User: The target is a cyclophilin-like domain-containing protein from Bacillota.

Target sequence: MKKKFFVFLILVGLGTVLLRNENTQTQKERGENEMKKITLKIGNREFTAHLENNETVTEWMNLLPLTIEMEDYSGFEKVGSLTMNLSRNDHQTTTKPGDIVLYNGNQIVIFYGSNSWSYTKIGAIDDMSGWKETLGNGNVIVTFSAKEDNQ

Starting minibinder: SLEEYDEILEELDELTEAVIEFGAAVGNAINEQEEEALEELEEEGLDTEEAVEEVKEYFRGIIDAAGDAQMAINKSIGKAREATRKAKKAAQ

Predicted structure:
């Protein structure tokens, strides 16, 4: 009885600690220690993005590397089309600069402003230094690659 | 004048903000209607896996159509902004 209760408290405590560590670690290590990461190459700059943990991201990673010409929409987002549809897990999302999402299963959208719409979250840029400036006005060519491809 | 180009860019910024706010309101309203439809399905005892999926597919179609319209408007605003910047640069 005490052994089972003690093991249960350890498991519950471990679960609570894992949830707290995940929550604290997510806040403390936001953008730096995510297990899955990608690189965005844009002109002479490279950016690292952390990824969400969902089926869409799994499918996305299987398509990398990808080079996409992304078109500027309305001064807050760049939009590029995929040649196929990915699984969708859409939610009403208010985006922030640095967010990377999937729209309608077949368009990658990267933000340097904000919008509120139904998106599948893919990830977000870790270090925003120079992000807006690198995206600039007009179209950009972005190469997405897995950060650990040459492991 | 250069000042007139800046006023056009500012007006395009205001239009962008209006489109964003309208889009958010539309998206929220569609999501609320979907939620209500799914609740009614459950209350009627008709919430089979197939019926729930049909309701979700129907509202996804509405969301996508409205989203495509917003994207088209945003693309057009983007083109207007680019054209205005080029004209301003040429006038300098």
């Amino acid at each position: 009885m005490k052994k089972k209760f003690f093991v249960f408290l350890i498991l519950v405590g471990l679960g609570t600690v894992l949830l707290r560590n995940e929550n604290t670690q997510t806040q403390k290590e936001r953008g730096e220690n995510e297990m899955k990461k990608i690189t965005l190459k844009i002109g002479n700059r490279e950016f690292t993005a952390h990824l969400e943990n969902n089926e869409t991201v799994t499918e996305w990673m299987n398509l990398l590397p990808l080079t996409i010409e992304m078109e500027d929409y309305s001064g807050f987002e760049k939009v590029g089309s995929l040649t196929m549809n990915l699984s969708r897990n859409d939610h009403q999302t208010t985006t922030k600069p640095g967010d990377i999402v999937l729209y309608n299963g077949n368009q990658i959208v990267i933000f340097y402003g904000s919008n509120s719409w139904s998106y599948t979250k893919i990830g977000a840029i870790d270090d925003m230094s120079g992000w807006k400036e690198t995206l600039g006005n007009g179209n950009v060519i972005v190469t997405f690659s897995a950060k650990e491809d040459n492991q | 004048s250069l000042e007139e180009y800046d006023e056009i860019l500012e007006e395009l910024d205001e239009l962008t903000e209006a489109v964003i706010e309208f889009g958010a309101a539309v998206g929220n309203a569609i999501n609320e209607q979907e939620e209500e439809a799914l609740e009614e399905l459950e209350e009627e005892g008709l919430d089979t896996e197939e019926a729930v999926e049909e309701v979700k597919e129907y509202f996804r179609g509405i969301i996508d159509a409205a989203g495509d319209a917003q994207m088209a408007i945003n693309k057009s605003i983007g083109k207007a902004r680019e054209a205005t910047r080029k004209a301003k640069k040429a006038a300098q």

Model: The structures, and the effect of every sequence change, are inferred from computational predictions rather than measured.

User: The first step is E53V+N74F in the binder. What happens?

Model: E53 has no steady partner, while N74 lies against target Y73, S74 and F76 and shares a backbone hydrogen bond with S74. Predicted affinity increases, making this the running best. The binder shifts, and F74 rests on target S74 and F76 without that bond, while binder R81 gains one to the backbone of target Y73. V53 stays uninvolved, so aromatic packing by F74 is the likelier cause, though neither change is tested alone.

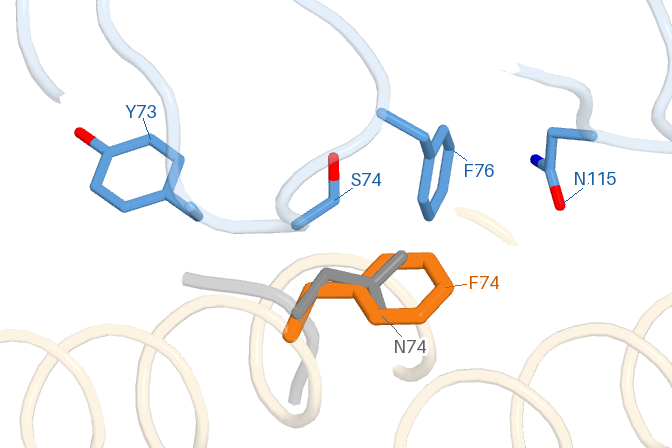
N74F near target Y73, S74, F76 and N115, with the old binder overlaid on the new pose, the old side chain gray, the new one orange and target residues blue. The close-ups each come from a single predicted structure, whose polar contacts are dashed; the text follows the consensus of the predictions, so the two can differ.

User: What about R60M?

Model: R60 sits against target R88, close to its like charge. The change is predicted to be neutral and is not kept. Methionine still meets R88 in a shifted pose, which suggests the repulsion costs little.

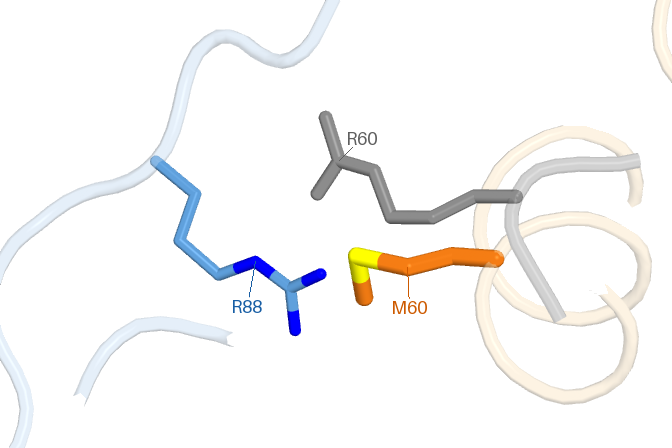
R60M beside target R88.

User: And E44Q?

Model: E44 makes no lasting contact with the target. Predicted affinity holds level, so the running best stands. Q44 only grazes target K4, probably too lightly to matter.

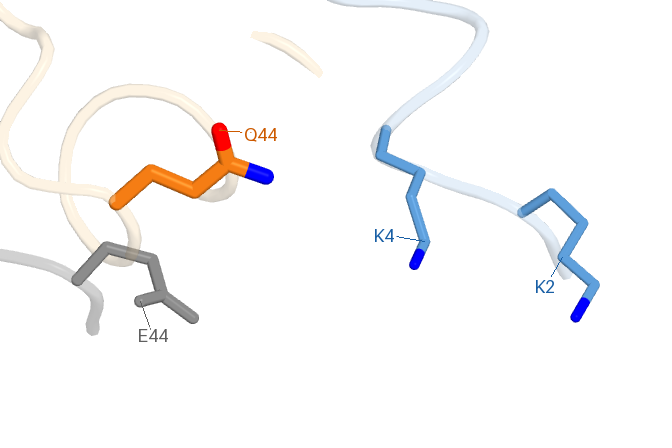
E44Q with target K2 and K4.

User: What does G27L do?

Model: G27 just brushes target Q92 and W117. This change is predicted to be beneficial and joins the running best. Leucine settles against target Q92, W117 and S118, and binder E40 picks up target K3. The added side chain likely fills space that glycine leaves empty beside the tryptophan ring.

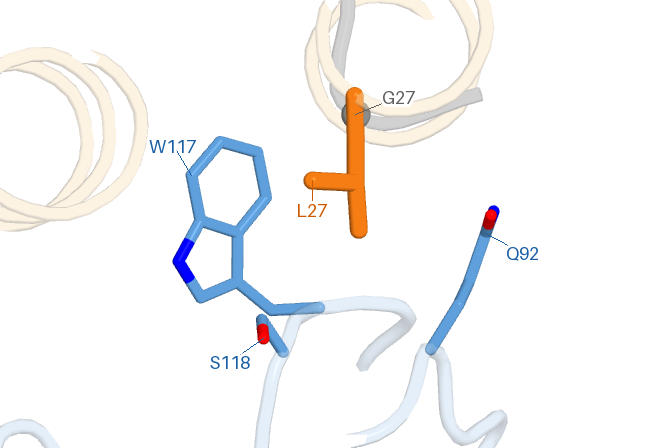
G27L among target Q92, W117 and S118.

User: How does L27R+R85V fare?

Model: L27 contacts target Q92, W117 and S118, and R85 skims target N137. Predicted affinity decreases, and the pair is dropped. In a shifted pose, R27 still meets Q92 and W117 and hydrogen bonds to S118, while V85 has no steady partner. Partly burying a long, charged side chain may cost more than the bond returns, but R85V could also contribute.

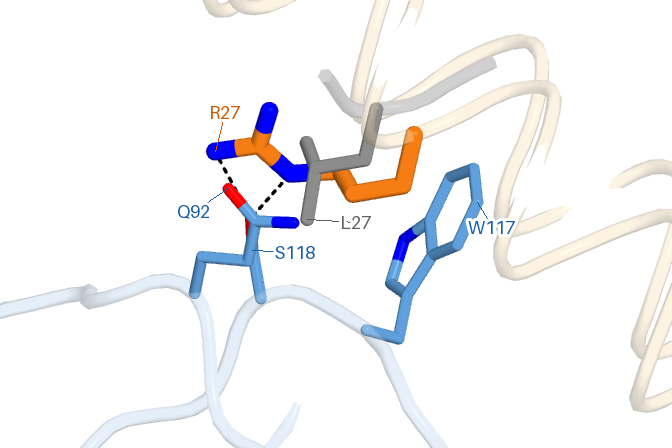
L27R with target Q92, W117 and S118.

User: What comes of A66V+F74L?

Model: A66 leans on target W117, and F74 on target S74 and F76. The pair is predicted to be deleterious and is set aside. Both new residues keep those partners, but the binder moves, and its E40 and F59 lose contacts near the target's N-terminus. Leucine may cover F76 less well than an aromatic ring, although this step cannot separate the two changes.

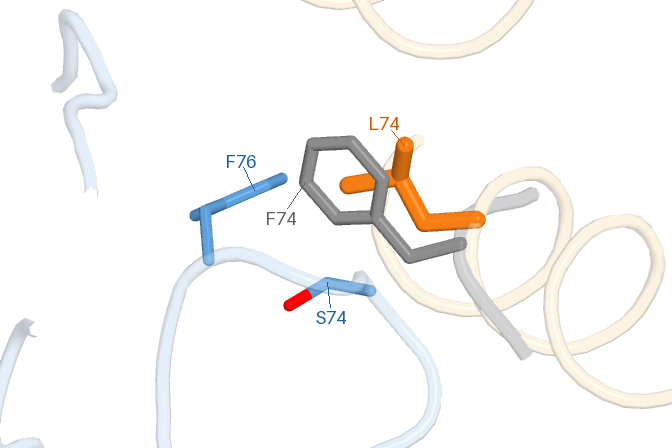
F74L near target S74 and F76, with the old binder overlaid on the new pose.

User: And L41Y+E57K?

Model: Neither L41 nor E57 engages the target steadily. The prediction is neutral, leaving the running best as it is. The replacements find no partners either. Binder E40 and F59 again lose target K3, F6 and V7 as the pose moves, hinting that those contacts are worth little.

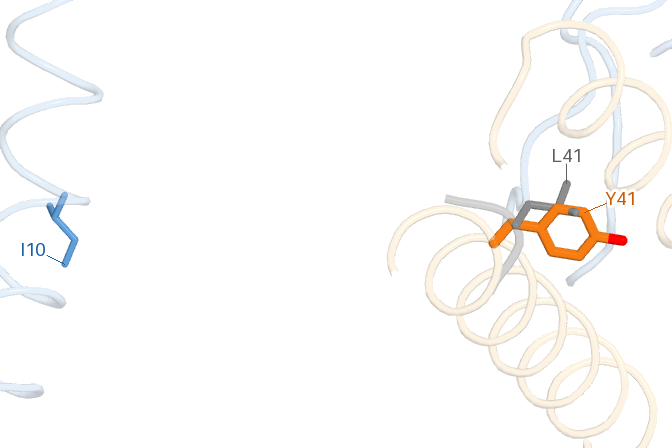
L41Y with target I10.

User: What happens with E40Q+V53K?

Model: E40 lies against target K3 and V7, and V53 grazes target L18. Predicted affinity is about the same, and neither change is kept. The pose shifts and neither new residue holds a contact, further evidence that the target's N-terminal stretch contributes little.

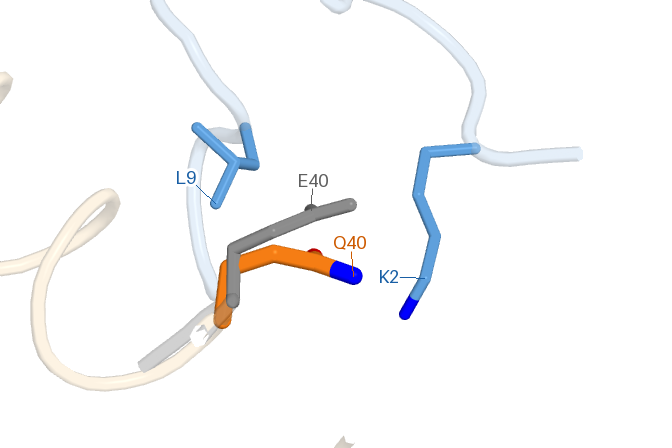
E40Q with target K2 and L9, the old binder superposed on the new pose.

User: How about N28D+R85K?

Model: N28 hydrogen bonds to target Q92, and R85 lightly touches target N137. Together the changes are predicted to be neutral, so the running best stays. D28 retains the bond and K85 the light touch, probably because aspartate can also accept a hydrogen bond and lysine is also long and positive.

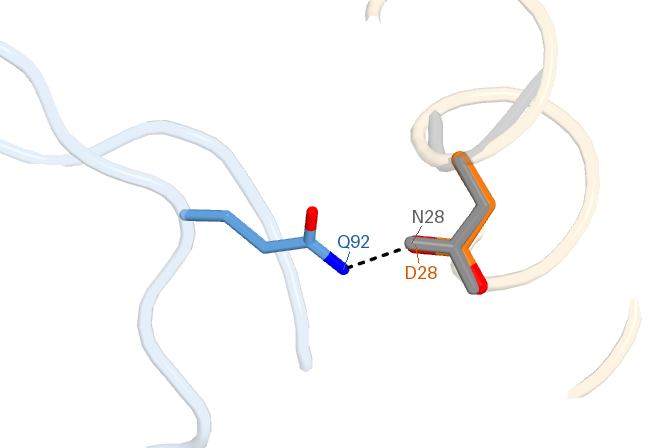
N28D beside target Q92, with the old binder overlaid on the new pose.

User: What does L27F+E54D do?

Model: L27 nestles against target Q92, W117 and S118, and E54 contacts target V17. Predicted affinity decreases sharply, and the pair is discarded. The binder shifts, with F27 keeping leucine's partners and D54 just reaching target G13 and G15. The contacts do not explain so large a loss. A rigid phenyl ring may fit poorly here, but E54D cannot be excluded.

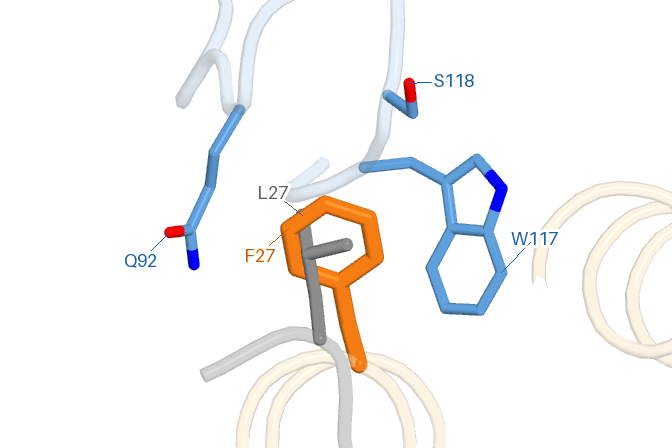
L27F among target Q92, W117 and S118.

User: And G67A+Q70M?

Model: The backbone of G67 hydrogen bonds to target Y103, while Q70 brushes target N115 and W117. This step is predicted to be strongly deleterious and is not carried forward. The variant cannot be placed reliably on the target, so its contacts are unknown. Glycine may permit a close approach to Y103 that even a methyl group blocks, though Q70M could also be responsible.

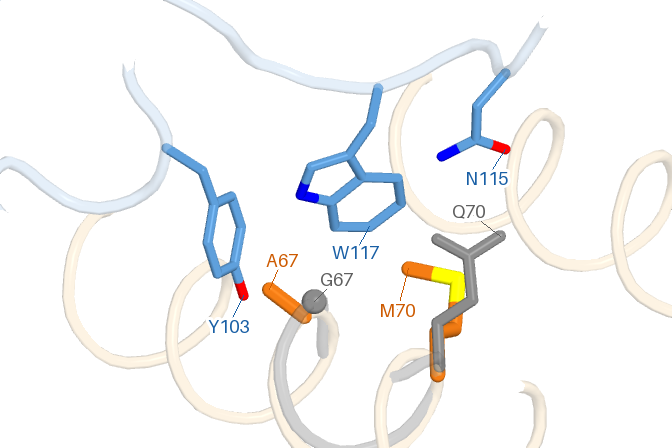
G67A+Q70M near target Y103, N115 and W117, with the variant overlaid on the earlier design's pose.

User: What about R60Y?

Model: R60 still lies against the positive target R88. Predicted affinity decreases, so arginine stays. Tyrosine contacts target R88 and D90 and hydrogen bonds to the D90 backbone. These added contacts do not account for the loss; since methionine is tolerated, the stiff ring may be the difficulty.

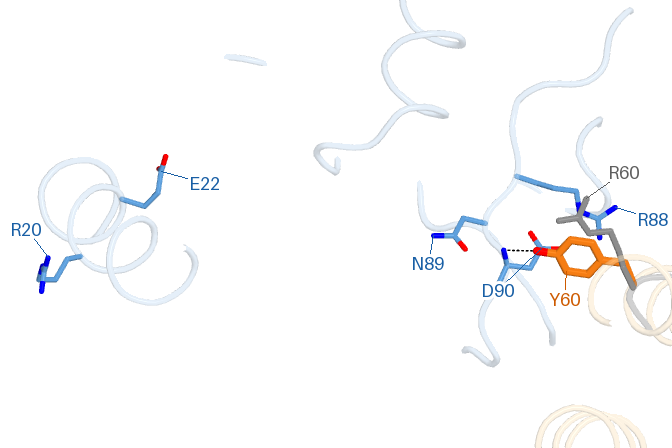
R60Y with target R20, E22, R88, N89 and D90.

User: How does L27F+E54Y turn out?

Model: L27 rests on target Q92, W117 and S118, and E54 on target V17. A large decrease in affinity is predicted, and the running best is unchanged. F27 keeps the same neighbours, while Y54 meets target L14. Two large losses now share L27F, which points to phenylalanine, although both also remove binder E54.

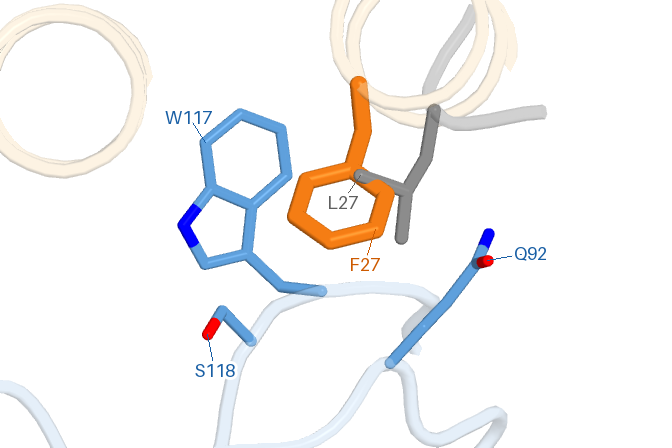
L27F beside target Q92, W117 and S118.

User: What does A66V do alone?

Model: A66 touches target W117. The change is predicted to be neutral and is not adopted. Valine maintains that contact in a shifted pose. This tolerance suggests that the loss with A66V+F74L comes from F74L, or from the combination.

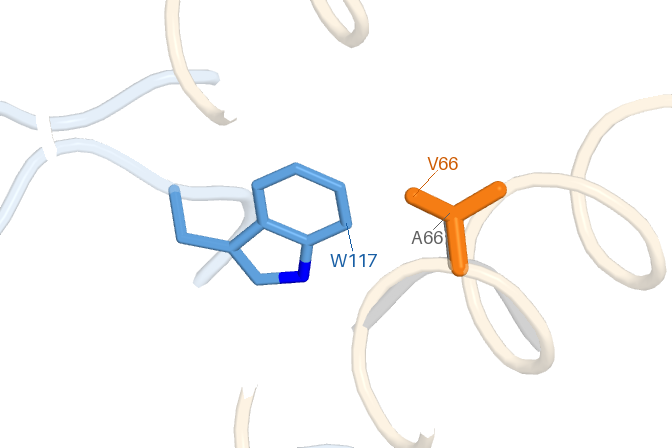
A66V beside target W117, with the old binder superposed on the new pose.

User: And L27H+D68I?

Model: L27 contacts target Q92, W117 and S118, while D68 hydrogen bonds to target Y103 through both backbone and side chain. Predicted affinity increases, and both changes enter the running best. H27 lies against Q92 and W117 and hydrogen bonds to Q92 and S118, whereas I68 only grazes Y103. Histidine plausibly suits this partly polar site, being smaller than phenylalanine and, unlike arginine, usually uncharged. Removing the charge at binder position 68 may help too, so the credit cannot be assigned.

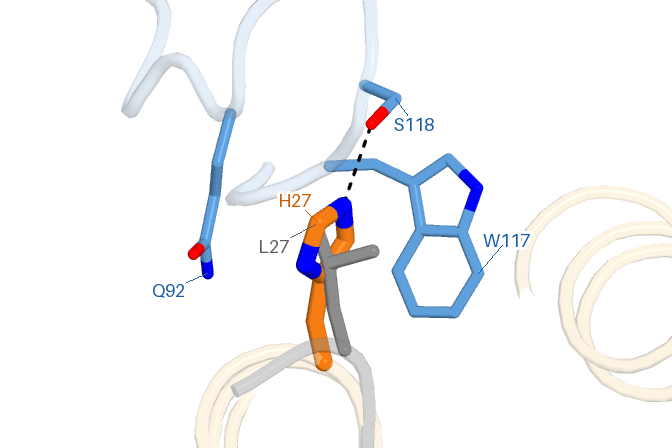
L27H among target Q92, W117 and S118.

User: What comes of A66L+K75F?

Model: A66 sits against target W117, and K75 against target Y73. There is no appreciable change in predicted affinity, so neither is kept. The pose adjusts and each replacement retains its partner, suggesting that extra hydrophobic bulk adds little here.

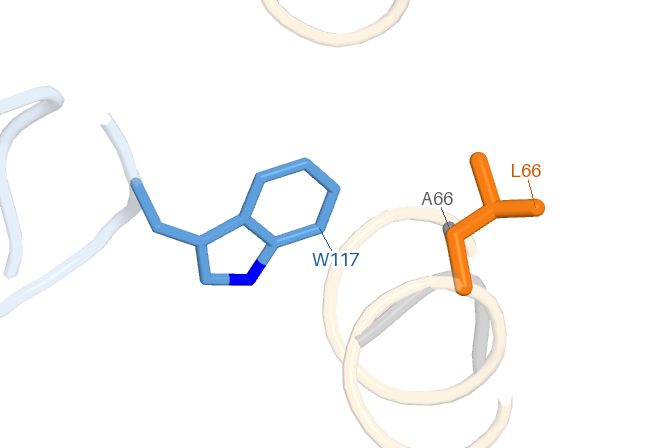
A66L beside target W117, with the old binder overlaid on the new pose.

User: How about F74A?

Model: F74 covers target S74 and F76. The change is predicted to be strongly deleterious, and phenylalanine stays. The binder shifts, A74 meets target Y73 instead, and binder R81 loses its bond to the Y73 backbone. New contacts from binder T16 and M71 do not compensate. This single change supports the idea that the ring anchors the binder against F76.

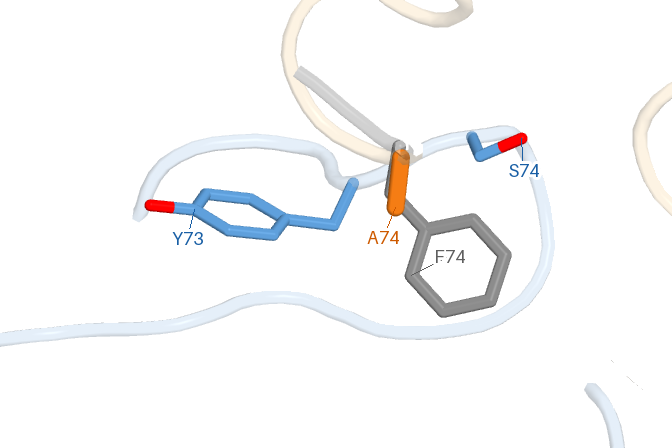
F74A near target Y73 and S74, with the old binder superposed on the new pose.

User: What happens with T16V?

Model: T16 leans on target F76. Predicted affinity stays about level, and threonine is retained. The similarly shaped valine also meets F76, so the hydroxyl seems dispensable. Binder R85 loses a hydrogen bond to target N137 at no evident cost.

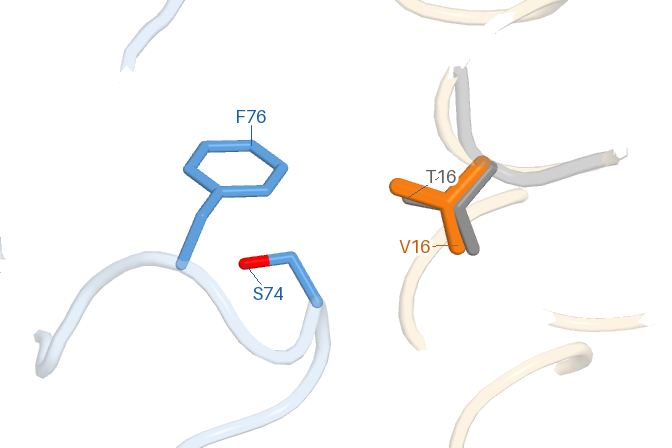
T16V near target S74 and F76, with the old binder overlaid on the new pose.

User: Which design is best overall, and what does this target want from a binder?

Model: The best carries G27H+E53V+D68I+N74F. Its predicted affinity is far above that of the start, and its interface is modelled with confidence.

Final sequence: SLEEYDEILEELDELTEAVIEFGAAVHNAINEQEEEALEELEEEGLDTEEAVVEVKEYFRGIIDAAGIAQMAIFKSIGKAREATRKAKKAAQ

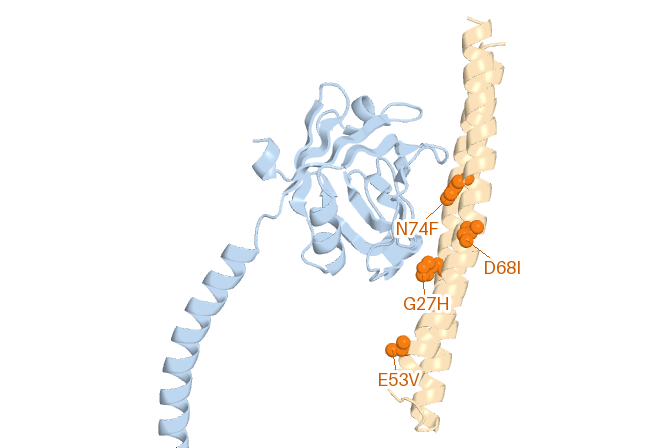
The whole final complex, with the target pale blue, the binder pale orange and side chains that differ from the start as orange spheres.

The predictions favor a binder built around positions 74 and 27. Position 74 does best with phenylalanine against target S74 and F76; alanine is far weaker in the predictions, and leucine probably falls short too. Position 27 favors a medium-sized side chain beside target Q92, W117 and S118. Leucine improves on glycine, and hydrogen-bonding histidine does better still when paired with D68I.

Around these, the modelled binder sets T16 and I20 against target F76, I63 and A66 against target W117, and K75 against target Y73. Binder N28 and N31 hydrogen bond to target Q92, binder G67 to target Y103, and binder R81 to the backbone of target Y73, while binder D64 forms a salt bridge with target R88. Several of these are never varied, so their importance is uncertain.

The predictions argue against shrinking binder F74, placing tyrosine at 60, or making G67A+Q70M. Phenylalanine and arginine at 27 also look unfavorable, though that evidence comes from paired changes. Extra bulk at binder positions 66 and 75 and contacts with the target's N-terminal stretch bring little predicted gain.